# Side-chain swaps in an antibody Fv against a HypC/HybG/HupF chaperone

The target, a hydrogenase formation chaperone from the Patescibacteria group: MCVTFPGKIISKKGMTAVVESNGRKVEIKIDAVPDVKKEDWILVYGDLALKRMSKKEAEETIKILSND

The starting Fv: VH: EVQLQQSGPELVKPGASVKMSCKASGYIPRSAIFHWNKQSHGKSLEWIGYIIVHLEHTGYNHKFKGKATLTVDKSSSTAYMDVRTLTSEDSAVYYCGRDHKGILDYWGQGTTLTVSS VL: DVLMTQTPLSLPVSLGDQASISCRSSQTLVDVWGENILEWYLQKPGQSPKLLIYKASNRASGVPDRFSGSGSGTDFTLKISRVEAEDLGVYYCFQLLHLPPTFGGGTKLEIK

The site ran from the target's N-terminal Met1, Cys2 and Val3 across strands bearing Arg24, Val26, Leu43, Tyr45, Leu50 and Lys51 to a helix carrying Thr61 and Ile64, with Asp68 at the C-terminus. Initially, VH CDR-H1 and CDR-H2 lay against the helical end, CDR-H3 reached the N-terminus and Tyr45, and VL covered the stretch from Arg24 and Val26 to Leu48.

Numbering is sequential along each chain, and antibody residues are marked VH or VL. All structures and effects were obtained by computation, with none measured experimentally.

## 1. VH Y27R + VH L55F

VH Tyr27, in CDR-H1, grazed target Asp68, while VH Leu55, in CDR-H2, packed against target Met53 and Glu57. Swapping both gave a large predicted loss. The complex could not be modelled reliably, and the damage could not be assigned to either swap.

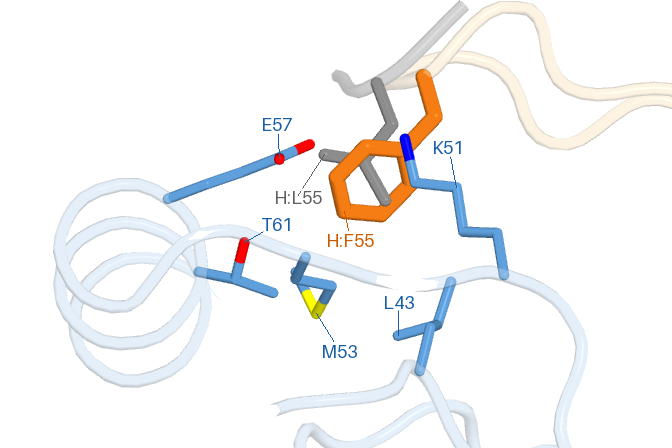
VH L55F near target Leu43, Lys51, Met53, Glu57 and Thr61, with the old side chain gray, the new one orange and the target's residues blue. These views use one predicted model apiece and draw its polar contacts as dashes; a bond that most other predictions lack is treated as absent in the text.

## 2. VH G102W + VL K55I

VH Gly102, in CDR-H3, only brushed target Met1, Cys2 and Tyr45, and VL Lys55, in CDR-L2, had no consistent contact. The pair was predicted to be neutral and was not kept. The tryptophan packed on target Cys2 and Val3, while the isoleucine remained out of contact. There was apparently room for an indole, though no net benefit.

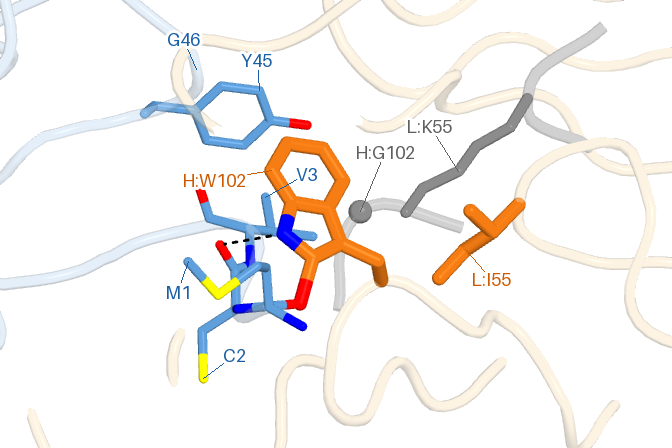
VH G102W + VL K55I, with target Met1, Cys2, Val3, Tyr45 and Gly46.

## 3. VL L99V

VL Leu99, in CDR-L3, rested on target Leu48. With valine there, predicted binding was weaker. No dependable pose emerged, but valine is shorter and branches closer to the backbone, so it may have fallen short of this hydrophobic contact.

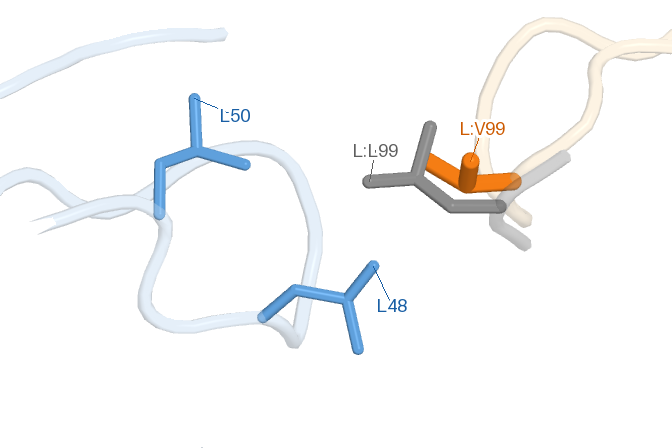
VL L99V beside target Leu48 and Leu50.

## 4. VH L55M

This swap put methionine in place of VH Leu55, which lay against target Met53 and Glu57. The variant ranked lower, and its placement on the target was uncertain. Since methionine is also hydrophobic, the position may depend on leucine's compact, branched shape.

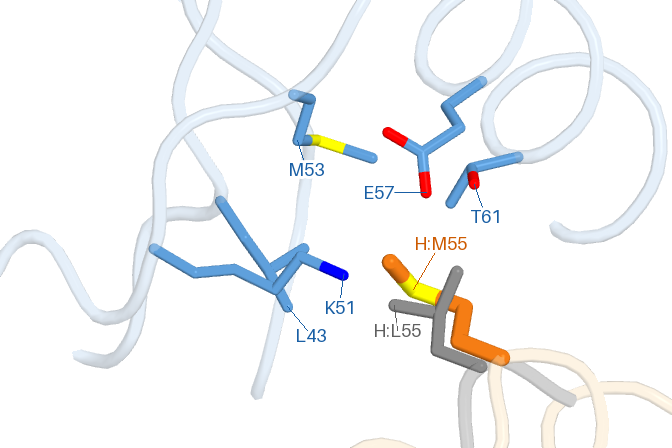
VH L55M among target Leu43, Lys51, Met53, Glu57 and Thr61.

## 5. VH D99E

VH Asp99, in CDR-H3, hydrogen-bonded to target Tyr45. Lengthening it by a methylene gave a predicted gain, and this became the best design so far. Curiously, the glutamate gave up the hydrogen bond and only skimmed target Val3. New packing appeared elsewhere: VH Lys101 on target Cys2, VL Trp33 on target Met1 and VL Leu97 on target Gly46. The benefit was probably indirect, through a small change in how the loops settled.

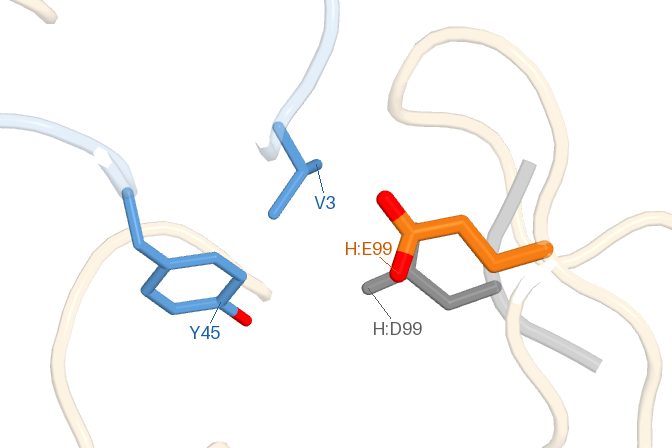
VH D99E with target Val3 and Tyr45.

## 6. VH R30Y

VH Arg30, in CDR-H1, packed against Ile64 on the target's helix. Tyrosine was computed to be strongly unfavorable. It still reached Ile64, but VH His54 lost its packing on that residue and VL Leu97 left target Gly46. A rigid ring may have disturbed its neighbors, and the swap also removed a positive charge near acidic target Glu60 and Asp68.

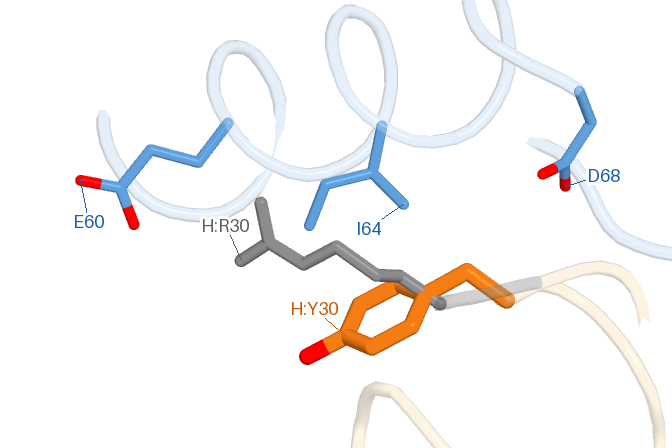
VH R30Y near target Glu60, Ile64 and Asp68.

## 7. VH R30V

The same VH arginine, lying on target Ile64, was next replaced by valine. The swap was predicted to be deleterious, though less so than tyrosine. Valine kept the Ile64 contact, but VH Pro29 came off target Asp68, VH His54 lost a hydrogen bond to target Thr61, and VH Lys101 left target Cys2. Touching Ile64 was evidently not enough, which suggested a role for length, flexibility or charge.

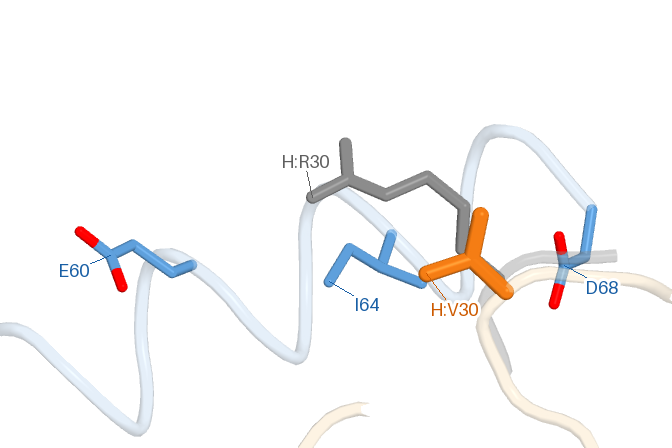
VH R30V near target Glu60, Ile64 and Asp68.

## 8. VL W33Y

VL Trp33, in CDR-L1, spread over target Met1, Ser21, Arg24 and Val26. The tyrosine variant ranked about level, so tryptophan stayed. The smaller ring packed on target Met1, Asn22 and Arg24, and VH Lys101 picked up Met1, while VL Val32 and VL Leu97 let go of target Asp47 and Gly46, respectively. Either aromatic face seemed able to cover the methionine and arginine.

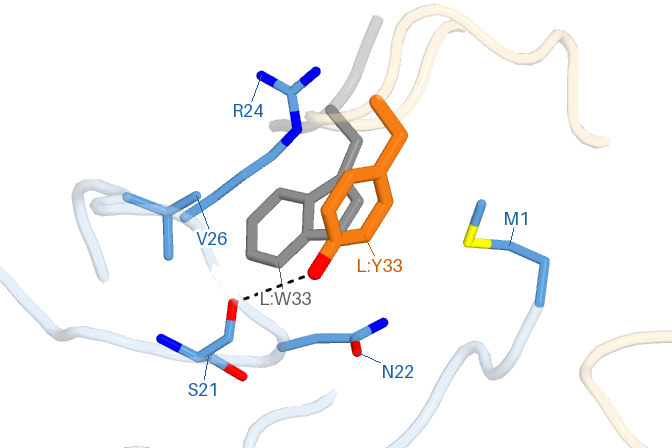
VL W33Y with target Met1, Ser21, Asn22, Arg24 and Val26.

## 9. VH Y50P

VH Tyr50, at the start of CDR-H2, was now only lightly touching target Leu50. With proline, predicted binding was much weaker, and no reliable pose was found. Proline removes both the aromatic ring and the backbone NH, and may have distorted the strand that supports the loop.

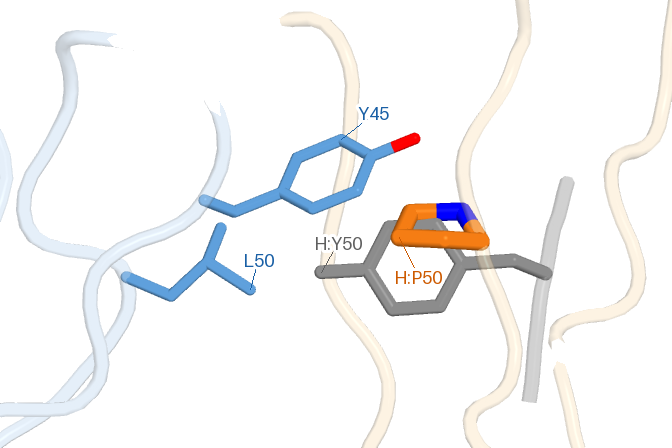
VH Y50P beside target Tyr45 and Leu50.

## 10. VH L55Y

In the best design so far, VH Leu55 sat against target Leu43 and Met53. Tyrosine ranked far lower, leaving no trustworthy model of the complex. A large ring with a polar tip plausibly fitted this hydrophobic patch poorly, consistent with the shape preference that methionine had suggested.

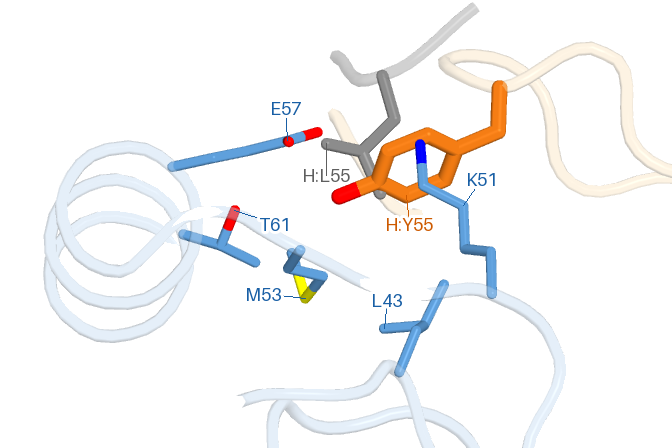
VH L55Y among target Leu43, Lys51, Met53, Glu57 and Thr61.

## 11. VH G102R

VH Gly102 made glancing contact with target Met1, Cys2 and Val3. Arginine brought a predicted loss. It packed on Cys2 and Val3, as tryptophan had, but VH Lys101 lost Cys2, VH Leu55 lost target Met53, and the bond from VH His54 to target Thr61 disappeared. Since tryptophan had been tolerated in an earlier paired swap, size alone seemed an unlikely cause. A positive charge beside VH Lys101 and the target's amino terminus may have been the problem.

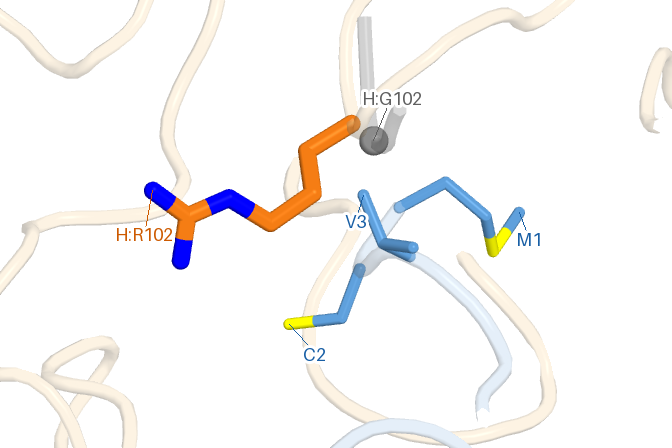
VH G102R against target Met1, Cys2 and Val3.

## 12. VH P29L + VL L99S

VH Pro29 packed on target Asp68, and VL Leu99 now lay on target Tyr45. Together the swaps were predicted to be strongly deleterious. The new leucine still met Asp68, as did VH Ser31, but the new serine merely grazed target Leu48, and VL Leu96 lost its backbone hydrogen bond to Tyr45. Shortening VL Leu99 may again have been costly, although removing the proline could also have contributed.

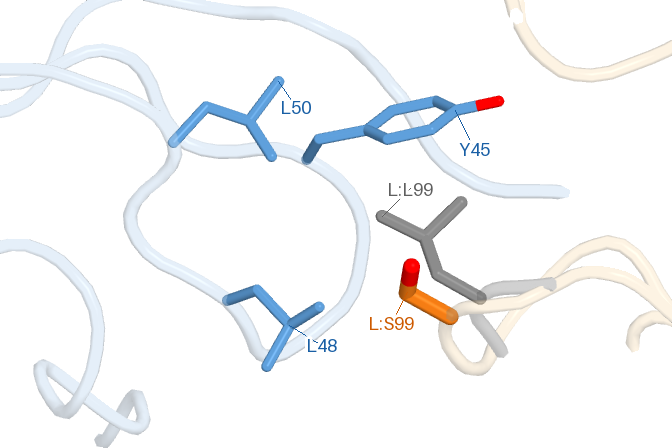
VL L99S with target Tyr45, Leu48 and Leu50.

## 13. VH H57E

VH His57, in CDR-H2, packed against target Lys51. Glutamate was computed to be favorable and joined VH D99E in the best design so far. It preserved the packing and added a salt bridge to Lys51, the likeliest source of the gain, since a largely neutral histidine offers a lysine little electrostatic attraction. Elsewhere, VH Tyr50 settled on target Tyr45, VL Val32 reached target Phe5, and VL Trp33 hydrogen-bonded to the backbone of target Cys2.

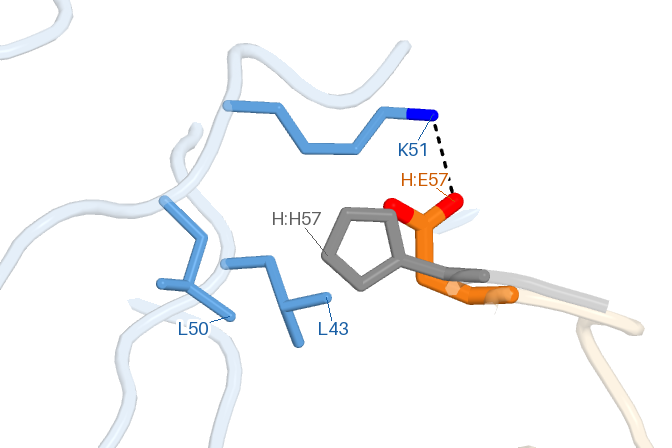
VH H57E with target Leu43, Leu50 and Lys51.

## 14. VH R30K

VH Arg30, still against target Ile64, was exchanged for lysine. Predicted binding was essentially unchanged, and arginine was retained. Lysine packed on Ile64 in its turn. Taken with tyrosine and valine, this suggested that the position needed a long, flexible, basic side chain, but not specifically a guanidinium group.

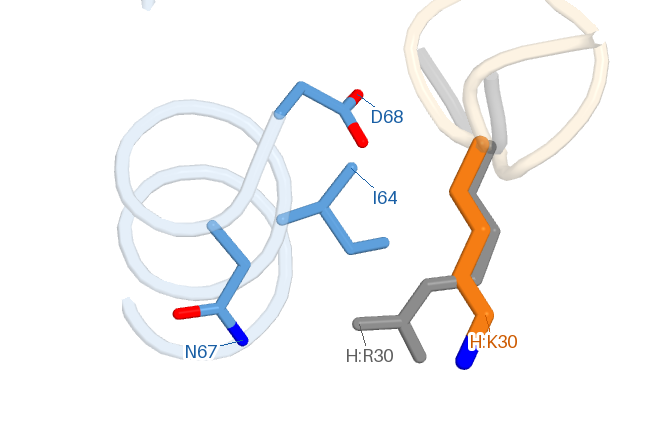
VH R30K near target Ile64, Asn67 and Asp68.

## 15. VH A32L + VL D31S

Neither VH Ala32, in CDR-H1, nor VL Asp31, in CDR-L1, had a steady contact with the target. The variant ranked higher, and both swaps were carried forward.

The new side chains also stayed out of contact, so direct interactions did not explain the gain. However, the backbone of VH Arg30 hydrogen-bonded to target Asp68, VH Glu57 packed on target Leu43, and VL Glu35 bonded to the backbone of target Met1, while VH Pro29 left Asp68. The swaps may have adjusted the loops from behind, but their separate contributions were unknown.

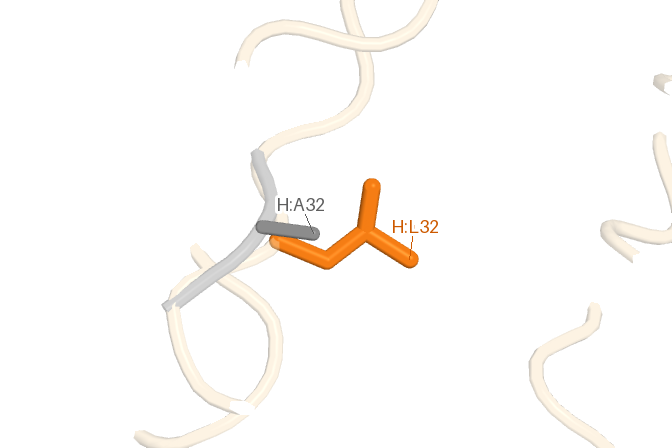
VH A32L, with no target residue close enough to be drawn.

## 16. VH Y50I

VH Tyr50 now packed on target Tyr45. Isoleucine produced a large predicted loss. It still touched Tyr45, which also gained hydrogen bonds from VH His35 and VH Glu99, and packing from the latter. Yet VH Glu57 left target Leu43, VL Val32 left target Asp47, and VL Glu35 lost its bond to target Met1. As with proline, the ring was gone, and it may have been needed to hold Tyr45 and the surrounding loops in register.

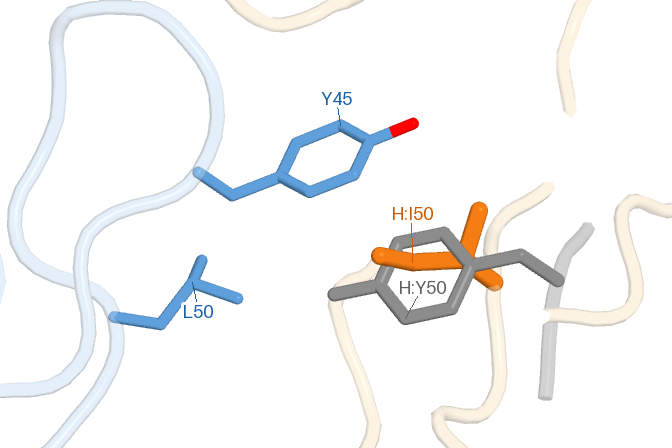
VH Y50I beside target Tyr45 and Leu50.

## 17. VH L55F

Phenylalanine, this time alone, replaced VH Leu55 on target Leu43 and Met53. It was computed to be highly unfavorable. The ring kept those contacts and reached target Lys51 and Thr61, while VH His35 and VH Glu99 engaged target Tyr45. But VH His54 lost both target Thr61 and Ile64, and VH Glu57 lost Leu43. The ring probably crowded out its neighbors, again pointing to a space shaped for leucine.

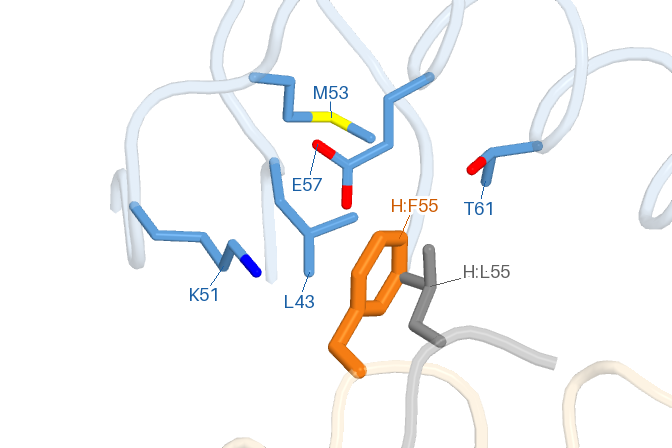
VH L55F among target Leu43, Lys51, Met53, Glu57 and Thr61.

## The final design and what the target wants

The best design overall came from variant 15: VH: EVQLQQSGPELVKPGASVKMSCKASGYIPRSLIFHWNKQSHGKSLEWIGYIIVHLEETGYNHKFKGKATLTVDKSSSTAYMDVRTLTSEDSAVYYCGREHKGILDYWGQGTTLTVSS VL: DVLMTQTPLSLPVSLGDQASISCRSSQTLVSVWGENILEWYLQKPGQSPKLLIYKASNRASGVPDRFSGSGSGTDFTLKISRVEAEDLGVYYCFQLLHLPPTFGGGTKLEIK

It carried VH A32L + VH H57E + VH D99E + VL D31S, ranked far higher than the starting Fv, and had a confidently predicted interface.

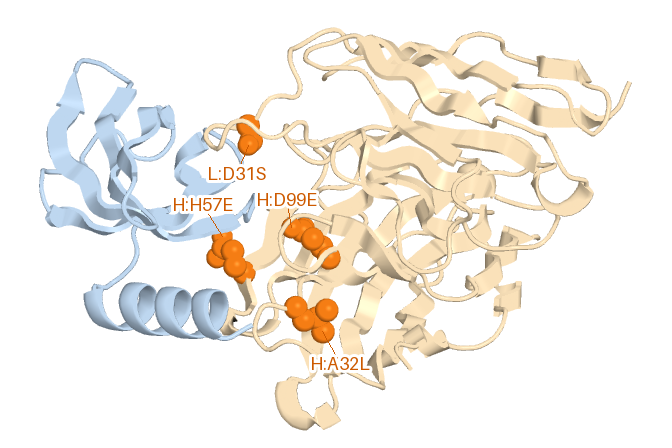
The whole final complex, with the target pale blue, the Fv pale orange and the side chains that differ from the start as orange spheres.

The predictions favored a closely fitted CDR-H2: tyrosine at VH 50 against target Tyr45, leucine at VH 55 on target Leu43 and Met53, and glutamate at VH 57 paired with target Lys51. VH His54 was never swapped, but its contacts with target Thr61 or Ile64 disappeared in several lower-ranking variants. At VH 30, a long basic side chain suited the region around target Ile64 and Asp68, with VH Ser31 and VH Lys101 also bonding to Asp68.

On VL, the models accepted either tryptophan or tyrosine at 33, over target Met1 and Arg24, and preferred leucine at 99, beside target Tyr45. VL Val32, VL Glu35 and the backbone of VL Leu96 added untested support. Glutamate at VH 99 and the pairing of VH Leu32 with VL Ser31 were also favored, apparently for indirect reasons.

The predictions argued against aromatic rings or methionine at VH 55, proline or isoleucine at VH 50, tyrosine or valine at VH 30, arginine at VH 102, and shorter side chains at VL 99. Added bulk brought no predicted advantage where it cost the neighboring residues their contacts.